Designing an antibody Fv against an HPt domain-containing protein

Target, an HPt domain-containing protein: MRTFDLIRDAVLPEFRERVADYLVEYEQVLGDSSADPQSLRIAAYQLRGYLRGLNTTRVLGMADWEELDRRVLETWLTRTPVKHSNNPQYQGAGSAPLLAAR

Starting Fv, with its heavy and light chains each numbered sequentially: VH: QVQLVQSGAEVKKPGSSVKVSCKASGGNFDISAINWVRQAPGQGLEWMGGINLNLNLRNYAQKFQGRVTITADKSTSTAYMELSSLRSEDTAVYYCARNPEGSPPKSSAMDVWGQGTTVTVSS VL: QSVLTQPPSASGTPGQRVTISCSGSSSNIEPSLVNWYQQLPGTAPKLLIYDNDERPSGVPDRFSGSKSGTSASLAISGLQSEDEADYYCAARDRSLNANVFGGGIKLTVL

The predicted pose of the binder on its target:
């Protein structure tokens, strides 16, 4: 998934393996269009917490964290941008996001 | 101290199914990840699949996709692996093993193993 | 059939240092953390090294792990007779979405 590629590329090089290993199951859940809505919300919020932890420890820089957190929120936790029709099964970049109203 | 205790040995006929249980004690089962690994006689370890209870995520090795079902019962802290359409080559010791506690698990490693369940498939 | 390749056997004498290899690829060992398991005869596997080079509590410091590129190594210094066992490397494979094991290596202590 594009968002996960960006996370893996943005962290300090010496942490890339550990971060990639941590992300494996999140990418599977958040990339599965058939995952149940509760599991998607759990995975998305836990990923946001992890990204904040990476930021507070300087493994992930502030600008990268702000952009990546925004991507997670927009892809899996909110509806599509206002320029697009609201599709109940709306699509994120390579993911099957839940409706934000959940 | 976490322990995994598995159900007893099974003798099965080809074409039948087997369901192996893995009861956890200690730790927090509700946020655990449990793997199933088998070992045929004289052979190496083979990962079959696993369940991450925190994420409600099930993964199966491609070789077993369609024949294996992994489930869990949080009220009894027990994971299950069911293998259907048994063949003689499914004769093996079946292990359950967990990842280090955490949400998600602290590591992909399997730090606690059950004692193993021997499944013999013979006609 | 194993995705990760290990030699089938190795040997050493008490007190020696032995290195056990594991070869993988850009879909498993290179991008992922490598774990090592020890299996004594008739017993379940036991975690020996995790996340490339970390030791669980209770594992002696004479066991060490390392990784370079698509290969990983387990080193055992001060070899003892009780180290005679099967040793497996393991890692996630990103293309298979699976945990994969090496074929195992039987270490004999002469």
């Amino acid at each position: 998934m594009r968002t996960f590629d960006l996370i893996r590329d943005a962290v300090l090089p010496e942490f890339r393996e550990r971060v990639a290993d941590y992300l494996v199951e999140y990418e599977q859940v958040l990339g599965d269009s058939s995952a149940d809505p509760q599991s998607l919300r759990i995975a998305a919020y836990q990923l946001r917490g992890y990204l904040r932890g990476l930021n507070t420890t300087r493994v992930l820089g502030m600008a990268d964290w702000e952009e990546l957190d925004r991507r997670v929120l927009e892809t899996w936790l909110t509806r599509t941008p206002v320029k697009h029709s609201n599709n109940p099964q709306y699509q994120g970049a390579g993911s099957a996001p839940l409706l934000a109203a959940r | 101290q976490v322990q995994l205790v598995q159900s007893g040995a099974e003798v099965k006929k080809p074409g039948s199914s087997v369901k192996v249980s893995c009861k956890a004690s200690g730790g927090n089962f509700d946020i655990s990840a449990i793997n199933w690994v088998r070992q045929a006689p004289g052979q190496g370890l083979e990962w079959m699949g696993g369940i991450n209870l925190n994420l409600n995520l099930r993964n199966y090795a491609q070789k077993f996709q369609g024949r294996v079902t992994i489930t869990a019962d949080k009220s009894t802290s027990t994971a299950y692996m069911e293998l259907s359409s048994l063949r003689s080559e499914d004769t093996a010791v079946y292990y359950c093993a967990r990842n280090p506690e955490g949400s998600p698990p602290k590591s992909s490693a399997m730090d606690v193993w059950g004692q193993g369940t021997t499944v013999t498939v013979s006609s | 059939q194993s995705v990760l390749t290990q030699p089938p056997s190795a040997s050493g004498t008490p007190g020696q240092r032995v290195t056990i290899s594991c070869s993988g690829s850009s879909s498993n060992i290179e991008p992922s953390l490598v774990n090592w398991y020890q299996q004594l005869p008739g017993t379940a596997p036991k975690l020996l090294i995790y996340d490339n080079d970390e030791r669980p509590s209770g594992v002696p410091d004479r066991f060490s792990g390392s990784k370079s590129g698509t290969s990983a190594s387990l080193a055992i210094s001060g070899l003892q007779s009780e180290d005679e066992a099967d040793y497996y490397c393991a890692a996630r494979d990103r293309s298979l979405n699976a945990n994969v094991f090496g074929g195992g290596i039987k270490l004999t202590v002469l």

Every structure and outcome here reflects a computed prediction of the interface, not a laboratory measurement.

1. Does light R94K weaken the interaction with the target? No, the predicted interaction is essentially unaffected, and the starting design remains the baseline. Light R94, in CDR-L3, sits near the similarly charged target R8. Lysine keeps the positive charge and makes no lasting contact.

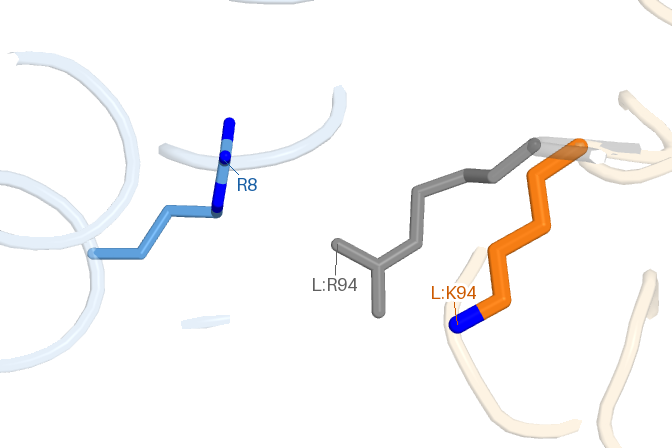
Light R94K beside target R8, with the old side chain gray, the new one orange and the target residue blue. Throughout, dashed lines are the polar contacts of just the one model drawn; a bond that most other predictions lack is treated as absent in the text.

2. How does light R92W alter recognition of the target? Predicted recognition is about the same, so the baseline stays. The CDR-L3 arginine forms a salt bridge with target D21 and rests against target V24. Tryptophan keeps only the latter contact, and its broad nonpolar face may offset the lost charge pair.

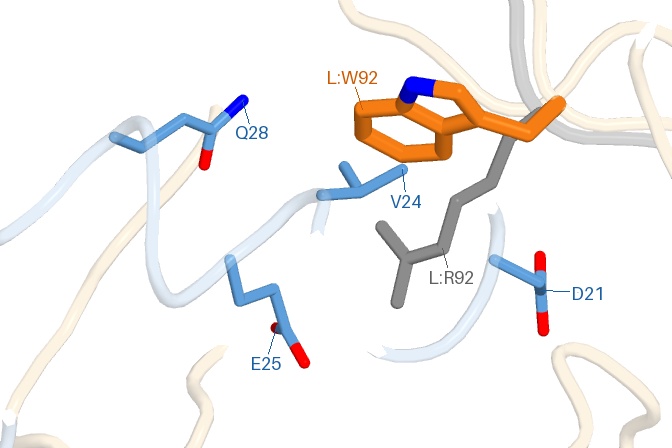
Light R92W with target D21, V24, E25 and Q28.

3. Were the binder to carry light L33K and N52P, how would it fare? Likely on par with the baseline, and neither is kept. Light L33 in CDR-L1 lies against target E17, R18 and D21, whereas lysine only grazes D21. Proline in CDR-L2 gives up a hydrogen bond to target E17, and the salt bridges from light E54 and K67 also disappear. The contacts do not explain why these losses are tolerated.

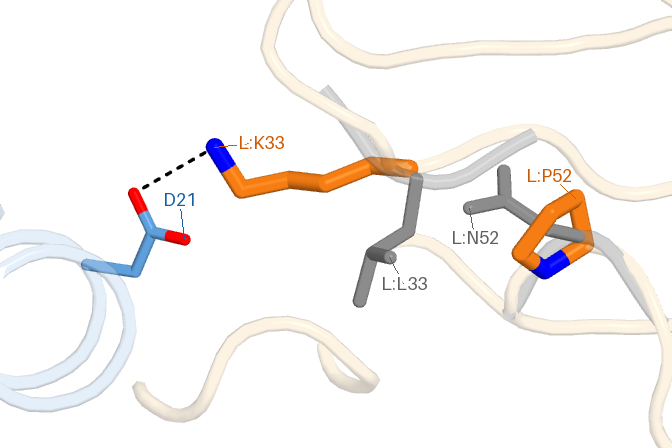
Light L33K and N52P with target D21, the old binder overlaid on the new pose.

4. Does heavy P105L weaken the interaction? No, it is predicted to tighten, and this variant becomes the baseline. The CDR-H3 proline has no lasting contact, and leucine just brushes target R18. Elsewhere, heavy N54 gains a hydrogen bond to target Y26, while heavy P104 leaves target Y22 and light N97 loses its hydrogen bond to target Q28. Removing a rigid proline may let the loop settle differently.

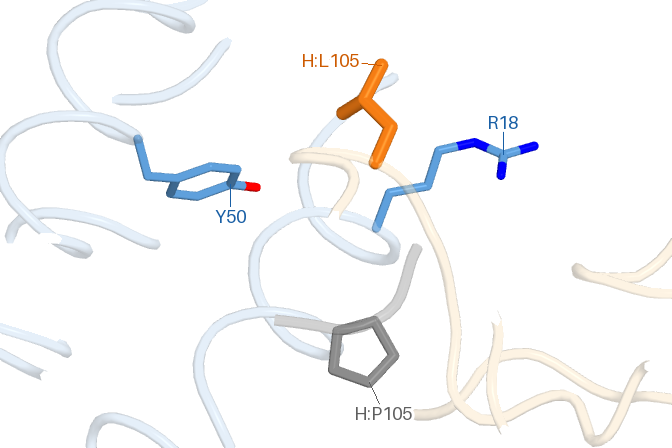
Heavy P105L with target R18 and Y50, the old binder overlaid on the new pose.

5. How do heavy L55M and L57Q alter recognition? Predicted recognition worsens sharply, and both are dropped. In the baseline, these CDR-H2 leucines together cover target E25, Y26, Q28, V29 and A43. The variant cannot be placed reliably on the target. Flexible methionine and polar glutamine may suit this partly hydrophobic patch poorly, though their effects cannot be separated.

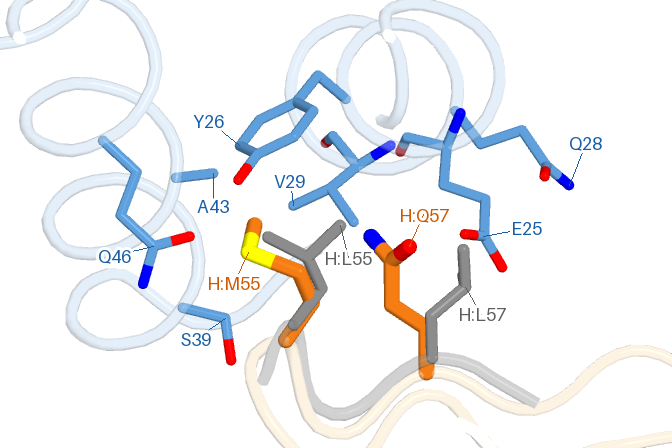
Heavy L55M and L57Q overlaid on the earlier pose, with target E25, Y26, Q28, V29 and A43.

6. With heavy N54L and light R94Y, how would the binder fare? Likely worse than the baseline, which stands. Heavy N54 in CDR-H2 hydrogen-bonds to target Y26 and Q46, whereas leucine leans on target I42 and Q46. Light R94 by now touches target V24, as does the tyrosine. The lost hydrogen bonds may outweigh the new packing in this setting, but neither replacement is isolated.

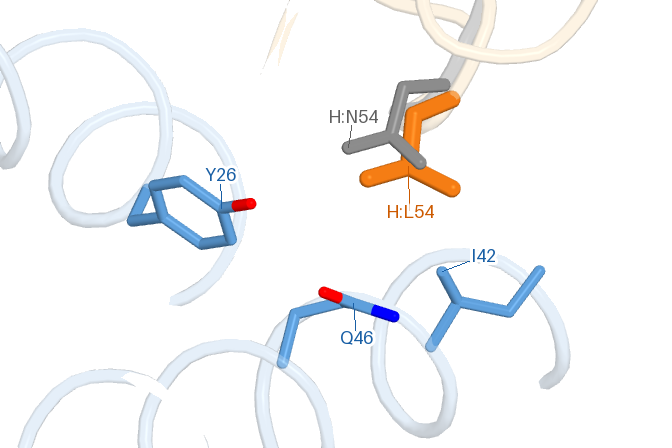
Heavy N54L with target Y26, I42 and Q46.

7. Do heavy L57N and light R92E weaken the interaction? Yes, the predicted weakening is large, and neither is kept. No dependable bound arrangement emerges. Asparagine offers less nonpolar surface where heavy L57 meets target E25, Q28 and V29, and glutamate puts a negative charge where light R92 pairs with target D21. Either or both could be responsible.

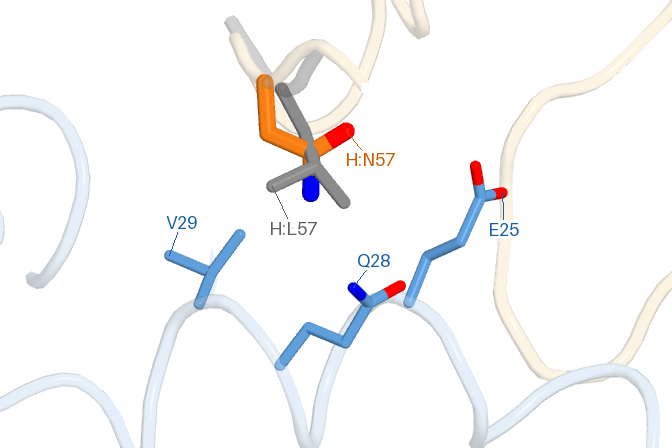
Heavy L57N overlaid on the earlier pose, with target E25, Q28 and V29.

8. How does light L33H alter recognition? It is predicted to worsen, so leucine stays. Leucine fits against target R18 and D21, while histidine scarcely reaches D21, and heavy N54 loses its hydrogen bond to target Y26. Lost packing alone seems insufficient, since variant 3 tolerates lysine here alongside another replacement. The rigid ring may be harder to accommodate.

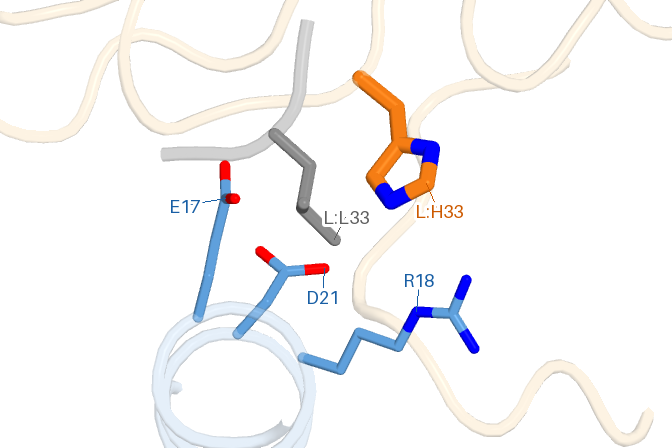
Light L33H with target E17, R18 and D21.

9. Were the binder to carry heavy L55V, L57N and S108M, how would it fare? Likely far worse, leaving the baseline as it is. The variant's placement is too uncertain to read new contacts. Heavy S108 only skims target D21, so shortening both leucines around target V29 is the more plausible cause, although methionine could contribute.

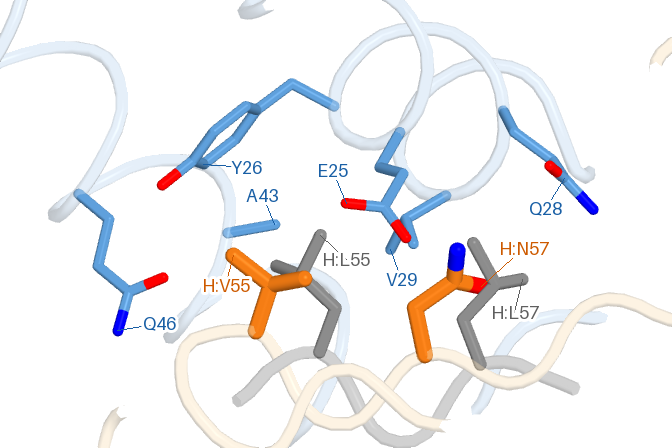
Heavy L55V and L57N with target E25, Y26, Q28, V29, A43 and Q46.

10. Do heavy K106R and light I29D weaken the interaction? No, the modelled interaction tightens, and both enter the baseline. Heavy K106 grazes target D21 and Y22, arginine grazes only Y22, and light position 29 has no lasting contact either way. The gains appear indirect: light S32 and L33 now hydrogen-bond to target D21, the latter through a backbone contact, and light R92 adds a salt bridge to target E25.

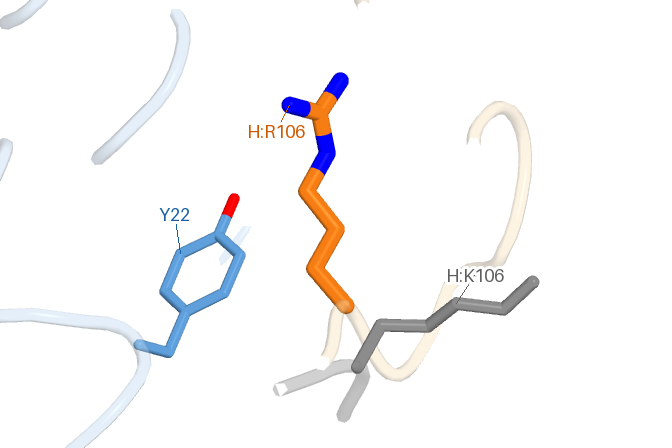
Heavy K106R with target Y22.

11. How do heavy N54L, heavy S107M and light N97K alter recognition? Predicted recognition improves, and all three are carried forward. Heavy L54 trades a hydrogen bond to target Q46 for packing against target I42 and Q46. Heavy M107, unlike serine, reaches target E25 through packing and a backbone hydrogen bond, while heavy N52 loses its hold there. Light K97 rests on target Q28 in place of asparagine's hydrogen bond. Heavy R106 also gains a salt bridge to target D21, and heavy P104 returns to target Y22. Heavy N54L appears in the poorer variant 6 too, so its surroundings probably matter.

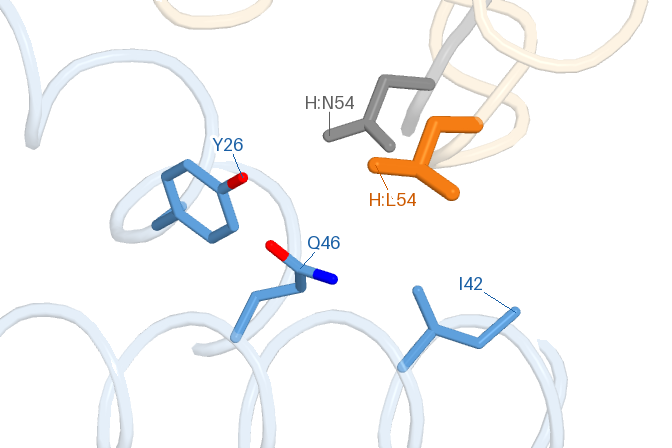
Heavy N54L with target Y26, I42 and Q46.

12. How would a binder with heavy N52P and light D53N fare? Likely far worse than the baseline, so both are discarded. No trustworthy complex is predicted. Neutral asparagine cannot keep the salt bridge between light D53 and target R18. Heavy N52 now hardly meets target E25, but proline could distort the loop carrying the CDR-H2 leucines.

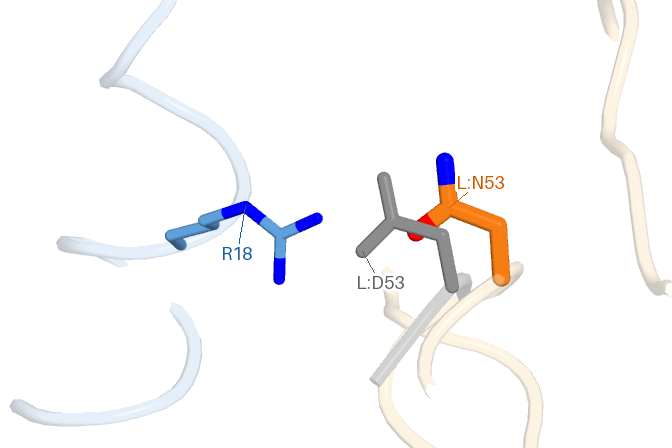
Light D53N with target R18.

13. Does light R94Y alone weaken the interaction? No, it is predicted to tighten, giving a new baseline. Tyrosine preserves arginine's contact with target V24 and adds packing and a hydrogen bond to target D21. A ring tipped with a hydroxyl seems to suit these neighbouring nonpolar and acidic residues. In variant 6 it engages only target V24, suggesting that the benefit depends on context.

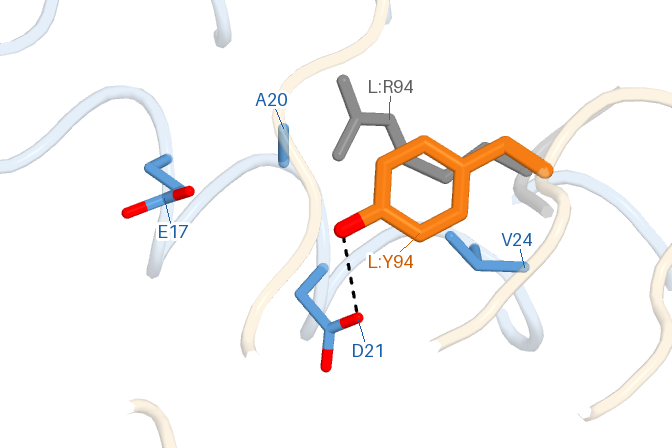
Light R94Y with target E17, A20, D21 and V24.

14. How do heavy P100N, light S32R and light N52H alter recognition? Predicted recognition worsens, and the baseline holds. Before and after, heavy position 100 has no lasting contact, light position 32 brushes target E17, and light position 52 hydrogen-bonds to that same residue. Heavy P104, however, loses its packing against target Y22, perhaps reflecting a shift in CDR-H3.

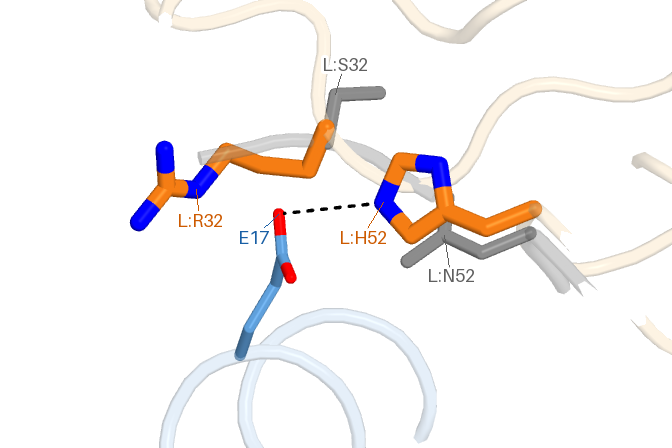
Light N52H and S32R with target E17.

15. Were the binder to carry heavy S103F, how would it fare? Likely far worse than the baseline, so serine stays. This CDR-H3 serine makes no lasting contact, while phenylalanine lies against target Y22 and heavy L54 loses its packing against target Q46. The bulky ring may nudge the binder aside, but the contacts do not account for so large a decline.

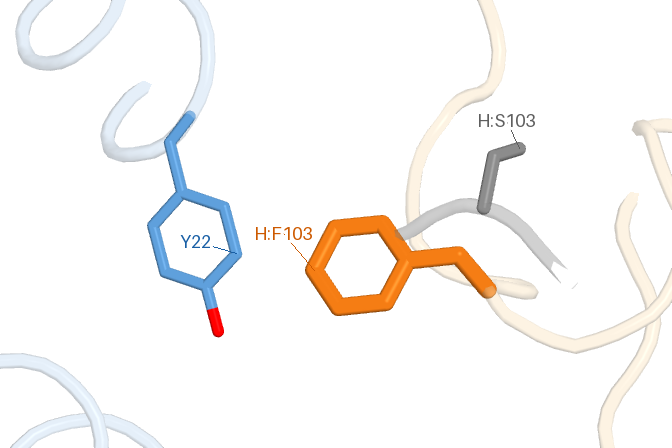
Heavy S103F with target Y22, the old binder overlaid on the new pose.

The best design is variant 13, predicted to be far better than the start. It carries heavy N54L, P105L, K106R and S107M, with light I29D, R94Y and N97K.

Its sequence: VH: QVQLVQSGAEVKKPGSSVKVSCKASGGNFDISAINWVRQAPGQGLEWMGGINLLLNLRNYAQKFQGRVTITADKSTSTAYMELSSLRSEDTAVYYCARNPEGSPLRMSAMDVWGQGTTVTVSS VL: QSVLTQPPSASGTPGQRVTISCSGSSSNDEPSLVNWYQQLPGTAPKLLIYDNDERPSGVPDRFSGSKSGTSASLAISGLQSEDEADYYCAARDYSLKANVFGGGIKLTVL

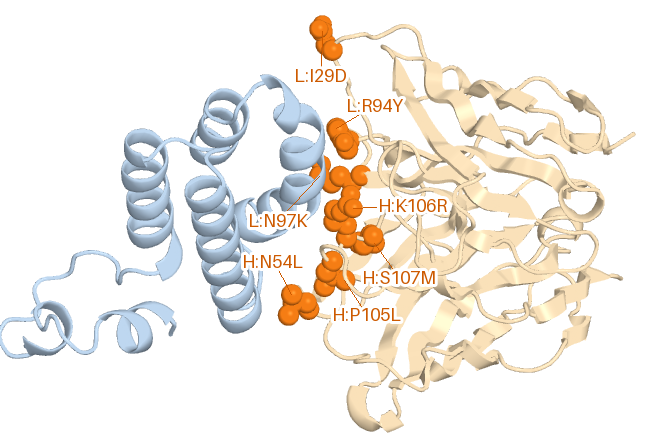
The final complex, with the target pale blue, the binder pale orange and the replaced side chains as orange spheres.

The predictions favor leucines at heavy 55 and 57, covering the helical patch around target Y26, V29 and A43. Heavy L54 extends that cover to target I42 and Q46, although its own value is never isolated. The acidic target D21 and E25 suit positive charges and hydrogen-bonding partners, supplied by heavy R106, light R92, light Y94 and a backbone contact at heavy M107. Light 92 also tolerates tryptophan in the starting design. Nearby, opposite charges pair light D53 with target R18 and light K67 with target E17, while light L33 packs alongside.

The predictions disfavor histidine at light 33 and phenylalanine at heavy 103. On the less certain evidence of combined replacements, they also argue against shrinking the leucines at heavy 55 and 57, making heavy 57 polar, reversing the charge at light 92, neutralizing light D53 or placing proline at heavy 52.